# Substitutions in a minibinder against D-ribose pyranase

The target was D-ribose pyranase from Microbacteriaceae, possibly a single domain of it, and the binder was a 94-residue minibinder.

Target sequence: MITNSPILNPALLAALAGAGHGHGIVVADAGLPLPAGVPVIDLSLTPGTPSFAVVVRAVLESTPIESYVVAAESATDGSFDDWHGLDALLAHMPVTWVSHEEFTARLPSAHIVIRTGECTPYANIALIAGTTFS

Starting design: GGMEVFNGNVAIRVALKPDGTFILRIFEYDEEKGAELQLLRIKFKVKNPKKEVDKEALRKILERLAKFVEETEDIEAIEKFAEEIAEEVKKLYE

Here is the predicted structure of the unmutated complex.
């Protein structure tokens, strides 16, 4: 067990440690269709649990992230600015807005997809791994 | 409660939170990047967020904004017009 880590799941820790610069780490809601062959860690337990925000925060606190990708449709649900308290963590990070269709089309190239129990529509984010050099 | 409208490469997306916060975002599609660029985001309060407004009236207001944005390269002009649009939206929720 790694002390002081927000993440206990060994498979998730291994996947994050294996993420290279530029790799996409996707955190997905409960309903996002996932293509065959993409690596998935399914954390969903029951509707709402774990939440999108809890999982995204845990990744951000454990992995260097340089930018992120979200579906522009999340702007019509009111959820992006209010994604369960994530605004402060994401506020100064470059964002790329794509259609939900394009977000889904990019999933085969993801390094890992982490499935949550989140029920909010369009609560999906691709966190782009950075580097720890400096 | 949200709505989106399009005109050419421009998209307007709005969301209304239960506390009355209305969020309006303006996007322009960048075909070379396969992504949308957010040109502007504004937030404002409406008085009666649970009011059932005329959705077609709201759509037409947002369509005028989208057309203006597509025809205008001046971001300061876009910001000013978006604030005027916000005042029109507030009136729908009075």
């Amino acid at each position: 067990m790694i002390t002081n880590s927000p993440i206990l799941n060994p498979a998730l820790l291994a996947a994050l440690a294996g993420a290279g610069h530029g790799h996409g780490i996707v955190v997905a809601d409960a309903g996002l269709p996932l293509p065959a062959g993409v690596p998935v860690i399914d954390l969903s337990l029951t509707p709402g649990t774990p939440s999108f925000a809890v999982v995204v925060r845990a990744v951000l606190e454990s992995t260097p992230i340089e930018s992120y990708v979200v579906a522009a449709e999340s702007a019509t649900d009111g959820s992006f600015d209010d994604w369960h308290g994530l605004d402060a963590l994401l506020a100064h990070m470059p964002v790329t807005w794509v259609s939900h269709e394009e977000f889904t089309a990019r999933l085969p190239s993801a390094h890992i997809v982490i499935r949550t129990g989140e029920c909010t529509p369009y609560a999906n984010i691709a966190l782009i791994a950075g580097t720890t050099f400096s | 409660g949200g709505m989106e409208v399009f005109n050419g490469n421009v998209a307007i997306r709005v969301a209304l939170k239960p506390d009355g916060t209305f969020i309006l975002r303006i996007f322009e599609y960048d075909e070379e990047k396969g992504a949308e660029l957010q040109l502007l985001r504004i937030k404002f309060k409406v008085k009666n967020p649970k009011k059932e407004v005329d959705k077609e009236a709201l759509r037409k207001i947002l369509e005028r904004l989208a057309k203006f944005v597509e025809e205008t390269e001046d971001i300061e002009a876009i910001e000013k017009f978006a604030e005027e649009i916000a005042e029109e939206v507030k009136k729908l929720y009075e």

All structures and effects on binding were computed from predicted interfaces, and none was measured.

The starting design lay with its β-strands against the target. Binder Arg13 and Ala15 covered a helical patch formed by target Ala72, Ala75 and Thr76. Binder Arg25 and Arg41 made salt bridges to target Asp81, and binder Lys17 to target Asp82. Binder Arg25, Phe27 and Gln38 gathered around target Trp97, whose backbone hydrogen-bonded to that of binder Glu36. All substitutions below were in the binder.

## 1. Phe27Ala/Glu36Ser/Arg41Tyr

Phe27, on strand 3, rested against target Ala75 and Trp97. On strand 4, Glu36 paired with the backbone of target Trp97, and Arg41 with the charge of target Asp81. The sequence containing these substitutions was predicted to bind far more loosely than the starting design. No reliable binding mode emerged. Losing a ring and a salt bridge together may have been responsible.

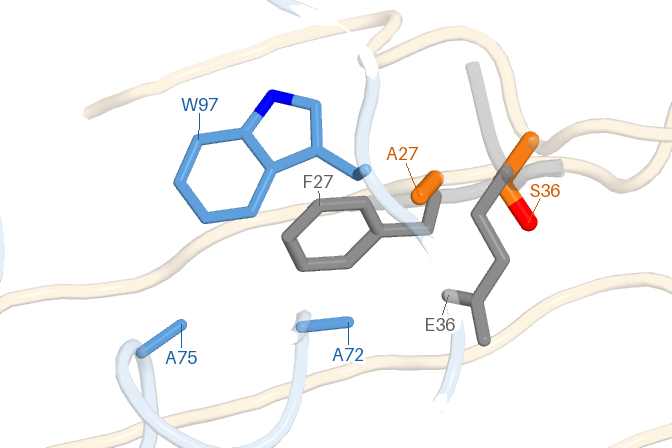
Glu36Ser and Phe27Ala are overlaid on the earlier pose, with old side chains gray, new ones orange, and target Ala72, Ala75 and Trp97 blue. Dashes in these pictures mark polar contacts in a single prediction; some don't hold up in repeat predictions, and the text doesn't count them.

## 2. Phe27Ile

The ring touching target Ala75 and Trp97 was exchanged for a branched aliphatic side chain. Under this mutant, the modelled interaction was strongly disfavoured relative to the starting design. The binder could not be placed with confidence, suggesting that position 27 needed the reach or flat face of a ring as well as hydrophobicity.

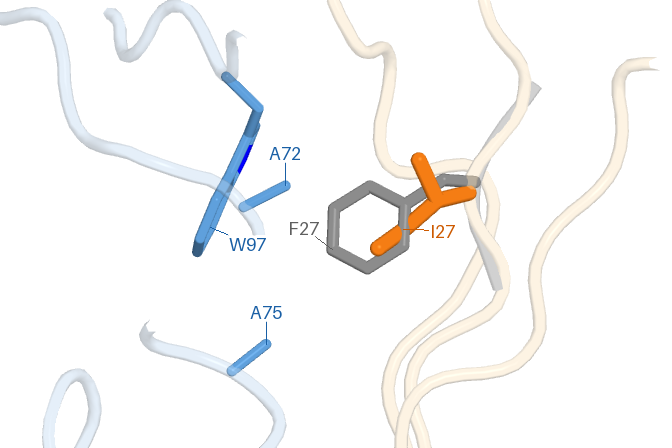
Phe27Ile is overlaid on the earlier pose beside target Ala72, Ala75 and Trp97.

## 3. Gly2Phe/Arg25Asn/Lys33Met

Gly2, on strand 1, grazed target Thr76, and loop residue Lys33 grazed target Arg106. Arg25, on strand 3, engaged target Asp81 and Trp97. In the prediction, this mutant came out behind the starting design. It sat differently, with Phe2 on target Ala75 and Thr76, Asn25 on target Phe80, and Met33 on target Pro94. The new packing perhaps failed to repay the lost salt bridge.

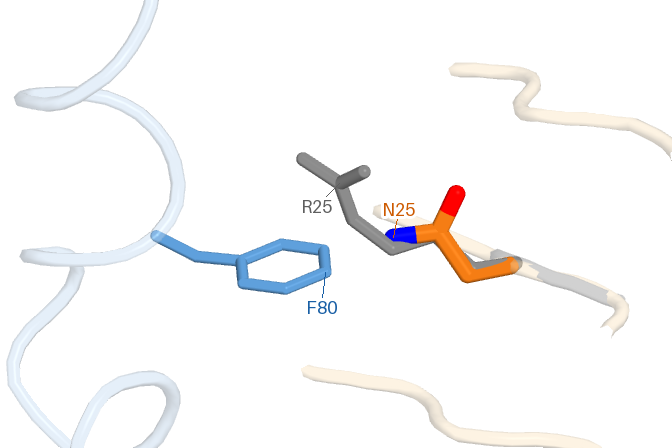
Arg25Asn is shown beside target Phe80, with the old binder laid onto the new pose.

## 4. Arg13Met/Arg25Met/Gln38Trp

Arg13, on strand 2, covered the target's helical patch. Arg25 bridged to target Asp81 and, like Gln38 on strand 4, touched target Trp97. Compared with the starting design, the mutant showed a large loss of predicted affinity. It had no dependable pose, so the cause could not be traced to particular contacts.

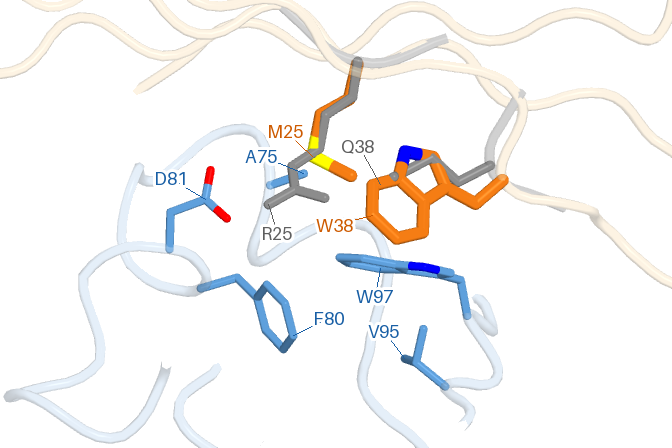
Gln38Trp and Arg25Met are overlaid on the earlier pose near target Phe80, Asp81 and Trp97.

## 5. Glu36Asp

Glu36, the backbone partner of target Trp97, was shortened by one methylene. The substitution was computed to be beneficial for binding, and this mutant became the working design.

The binder shifted, with Asp36 now bonding to the backbone of target Val95 and touching both Val95 and Trp97. Binder Phe27 also reached target Val95. Binder Arg13 traded target Ala72 and Thr76 for Trp97, while binder Arg25 moved from target Trp97 to Phe80. Since the charge was unchanged, the gain probably came from a better-fitting strand register.

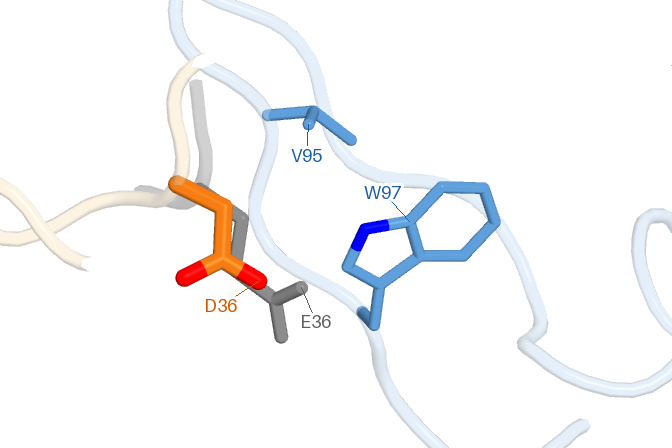
Glu36Asp is shown with target Val95 and Trp97, the old binder laid onto the new pose.

## 6. Arg25Tyr/Gln38Arg/Arg41Lys

In the shifted pose, Arg25 and Arg41 each bridged to target Asp81 and Asp87. Arg25 also lay against target Phe80, and Gln38 only brushed target Ala91. Swapping in the three residues gave a stronger predicted binder, which became the working design.

Tyr25 stayed against target Phe80 and hydrogen-bonded to the backbone of target Asp81. Arg38 paired with target Asp87 and leaned on Ala91, while Lys41 kept both salt bridges. Elsewhere, binder Lys17 gained a bridge to target Asp81, and binder Glu4 left target Thr76. The positive charges may have been better spread over this acidic surface, though no single substitution could be credited.

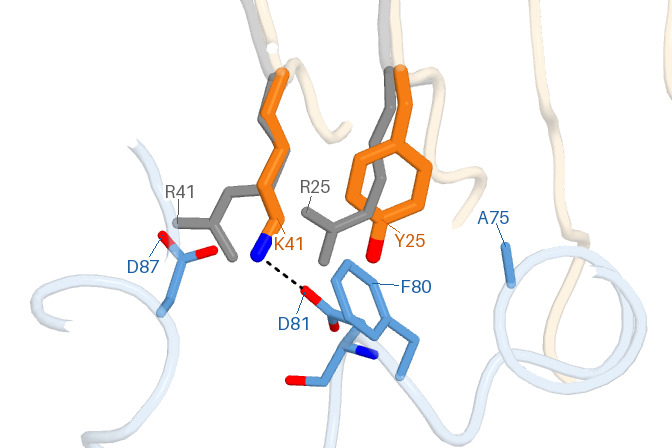
Arg25Tyr and Arg41Lys are shown with target Phe80, Asp81 and Asp87.

## 7. Ala35Val

Ala35, on strand 4, sat against target Pro94. The sequence containing Ala35Val was predicted to bind much more loosely than the working design. Val35 still met the proline, but binder Lys33 lost its contact there and binder Tyr25 came off target Phe80. The branched side chain was probably too bulky for this close approach.

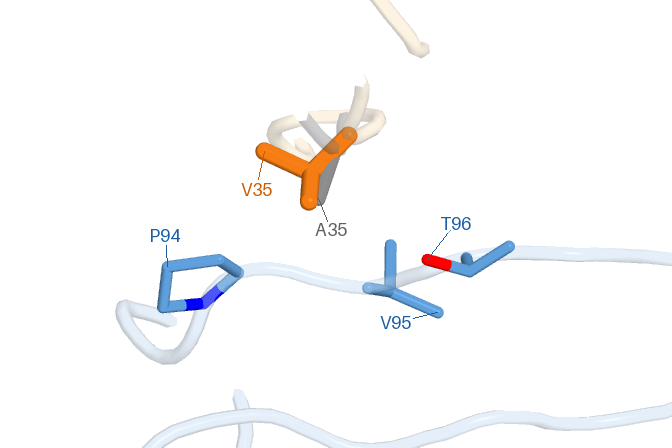
Ala35Val is shown with target Pro94, Val95 and Thr96.

## 8. Phe27Tyr

Phe27, lying on target Val95 and Trp97, received a hydroxyl. Under this mutant, the modelled interaction was favoured, and it was carried forward as the working design. Tyr27 touched the same residues, so the contacts did not explain the gain, although it fitted the apparent need for a ring.

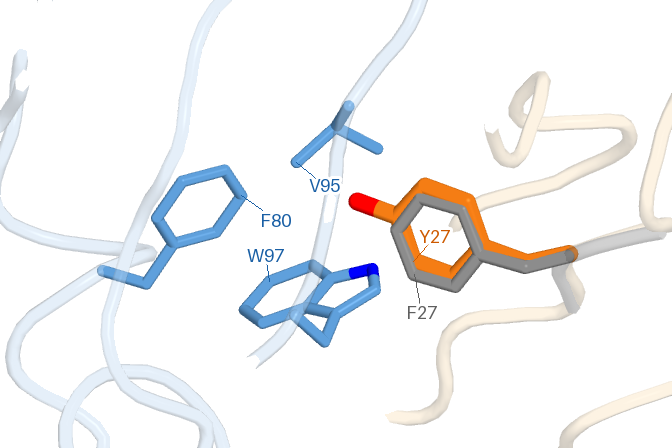
Phe27Tyr is shown with target Phe80, Val95 and Trp97.

## 9. Asn9Asp/Val14Thr/Glu28Arg

Asn9, in a loop, and Glu28, on strand 3, had no lasting contact with the target. Val14, on strand 2, skimmed target Ala75 and Thr76. The mutant was expected to come out behind the working design. Contacts at all three positions were unchanged and binder Glu4 regained target Thr76, which left the loss unexplained.

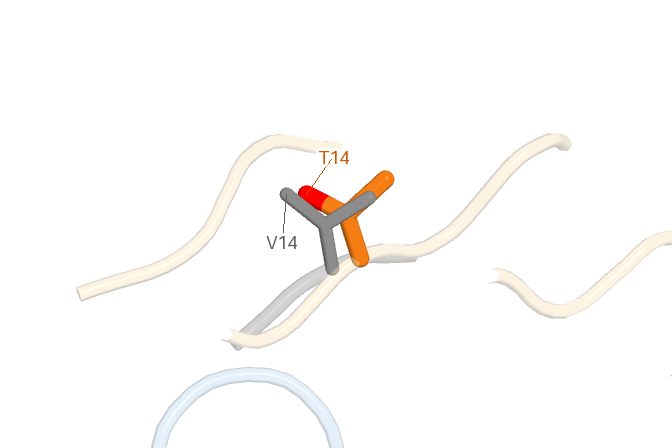
Val14Thr is shown in the triple mutant, with no target residue near enough to draw.

## 10. Arg13Phe/Ile23Thr/Glu83Lys

Arg13 lay along target Ala75 and Trp97, and Ile23, on strand 3, touched target Asp81. Glu83, on helix 2, had no consistent target partner. Compared with the working design, the mutant showed a steep loss of computed affinity. Phe13 kept the same neighbours, Thr23 hydrogen-bonded to target Asp81, and Lys83 remained unengaged, so the contacts offered no clear cause.

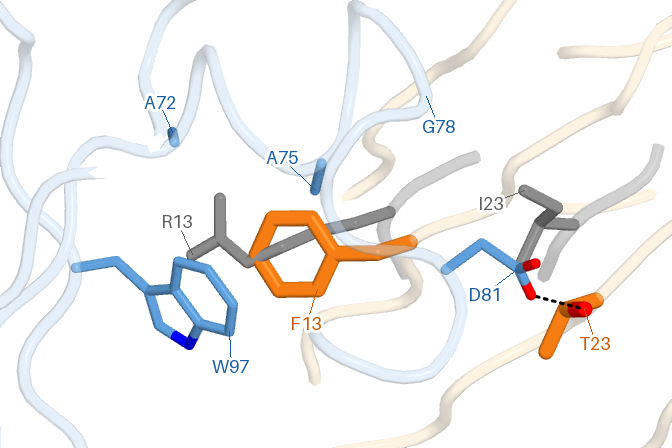
Arg13Phe and Ile23Thr are shown with target Ala75, Asp81 and Trp97.

## 11. Arg13Phe

Arg13, on target Ala75 and Trp97, was now changed alone. Relative to the working design, the substitution was predicted to be highly detrimental. Phe13 retained both contacts and added target Ala72, so arginine's charge or flexibility may have mattered more than extra packing. This change could have accounted for the result of mutant 10.

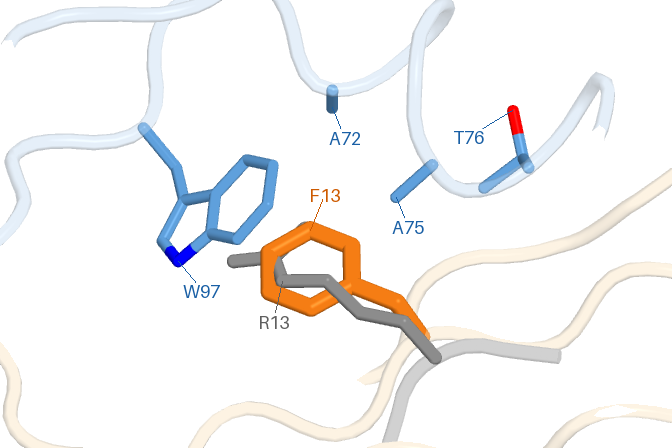
Arg13Phe is shown with target Ala72, Ala75, Thr76 and Trp97.

## 12. Val14Thr

Val14 made only glancing contact with target Ala75 and Thr76. Swapping in threonine alone gave a weaker predicted binder than the working design, as in mutant 9. The contacts did not change. A polar hydroxyl may instead have unsettled the binder's own packing.

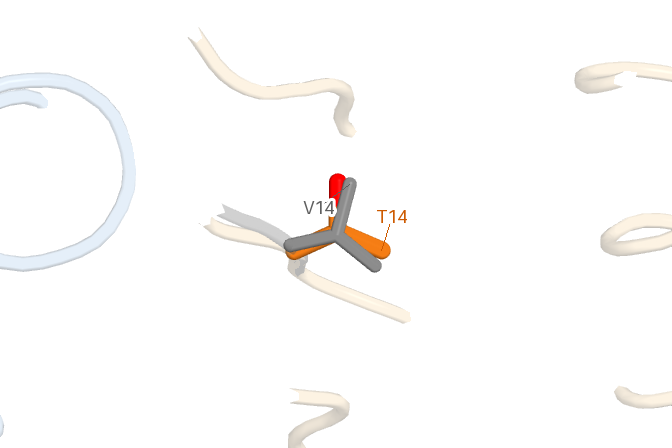
Val14Thr is shown alone, with no target residue near enough to draw.

## 13. Lys33Tyr

Lys33 reached from its loop to target Pro94. The sequence containing Lys33Tyr was modelled as binding far more loosely than the working design. Tyr33 still touched the proline, so the contacts gave no explanation. The loop possibly needed lysine's charge or flexibility.

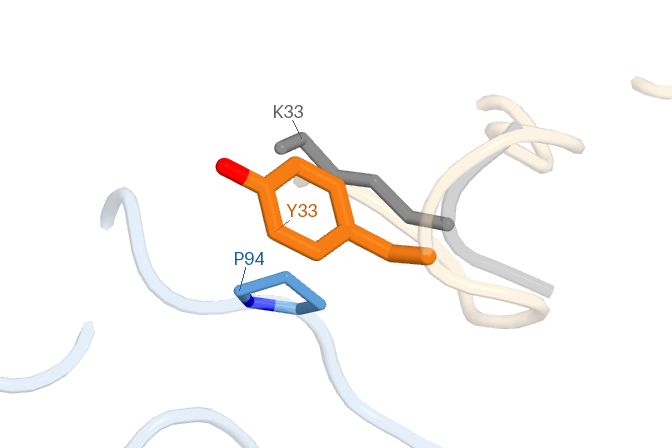
Lys33Tyr is shown with target Pro94.

## 14. Ala15Met/Asp36Gln/Arg38Asn

Ala15, on strand 2, touched target Thr76. Asp36 bonded to the backbone of target Val95 and touched Trp97, while Arg38 engaged target Asp87 and Ala91. Under this mutant, the computed interaction was heavily disfavoured relative to the working design. No trustworthy placement was found. Crowding at position 15, disturbed strand pairing and the lost salt bridge were all plausible causes.

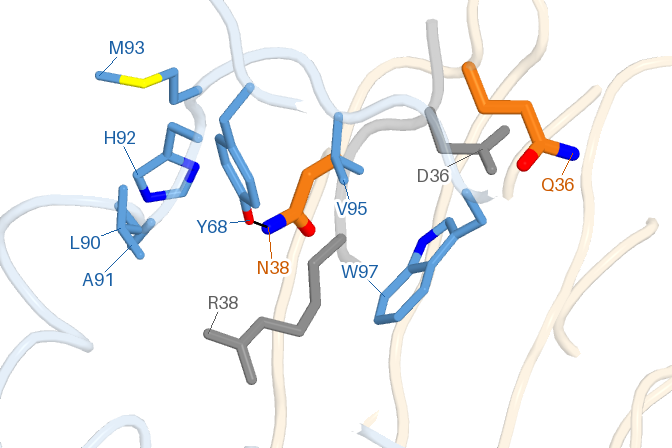
Asp36Gln and Arg38Asn are overlaid on the earlier pose near target Ala91, Val95 and Trp97.

## 15. Tyr27Phe/Ala35Gly/Arg38Asp

Tyr27 covered target Val95 and Trp97, Ala35 met target Pro94 and Val95, and Arg38 bridged to target Asp87. The prediction put this mutant far behind the working design. The binder shifted, Phe27 kept only target Trp97, and neither Gly35 nor Asp38 held a stable contact. Repulsion between binder Asp38 and target Asp87 may have contributed.

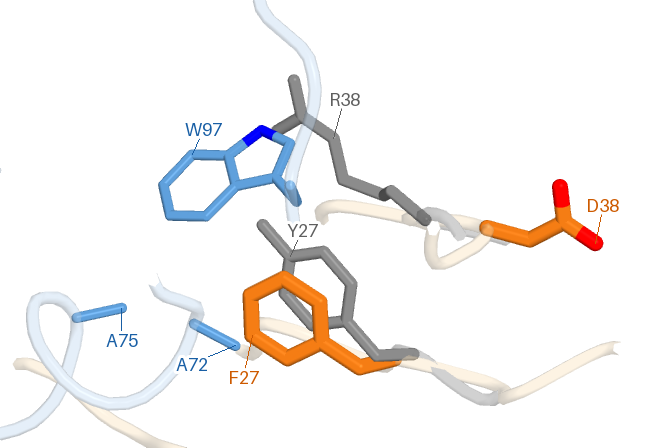
Tyr27Phe and Arg38Asp are shown with target Ala72, Ala75 and Trp97, the old binder laid onto the new pose.

## 16. Ala35Gly

Ala35, nestled against target Pro94 and Val95, had its methyl group removed. Compared with the working design, the mutant showed a large loss of predicted affinity. Gly35 scarcely reached either residue, and binder Gly2 lost a backbone hydrogen bond to target Thr76. Together with Ala35Val, this suggested a space sized for alanine, though glycine may also have loosened the strand.

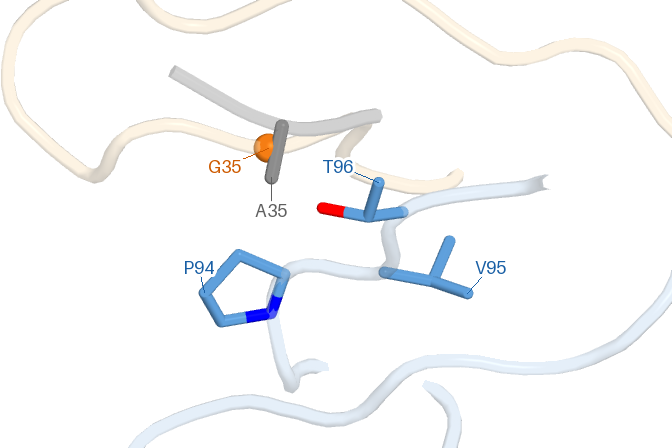
Ala35Gly is shown with target Pro94, Val95 and Thr96.

## The final design

The best design was mutant 8, carrying Arg25Tyr/Phe27Tyr/Glu36Asp/Gln38Arg/Arg41Lys. It was predicted to bind far better than the starting design, with a confidently modelled interface.

Final sequence: GGMEVFNGNVAIRVALKPDGTFILYIYEYDEEKGADLRLLKIKFKVKNPKKEVDKEALRKILERLAKFVEETEDIEAIEKFAEEIAEEVKKLYE

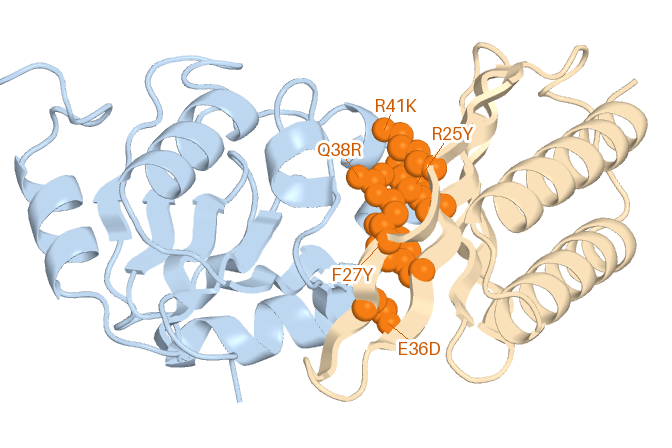
The final complex is shown with the target pale blue, the binder pale orange, and side chains that differ from the start as orange spheres.

## What this target wants from a binder

The predictions favoured a binder strand paired with the backbone of target Val95 through position 36, where aspartate did better than glutamate. Nearby, they favoured an aromatic residue at 27, preferably tyrosine, over target Val95 and Trp97. They also preferred arginine at 13 against target Ala75 and Trp97, and alanine at 35 and lysine at 33 against target Pro94.

The target's acidic surface was best met by basic side chains: binder Lys17 at target Asp82, binder Lys41 and Lys43 at target Asp81, and binder Arg38 at target Asp87. Alongside them, binder Tyr25 engaged target Phe80 and the backbone of Asp81. None of these positions was tested alone.

The predictions argued against isoleucine at binder position 27, valine or glycine at 35, rings at 13 or 33, and threonine at 14. Every combination that removed Arg38 also fared much worse. Added contacts alone were a poor guide, since several mutants gained them while losing predicted affinity.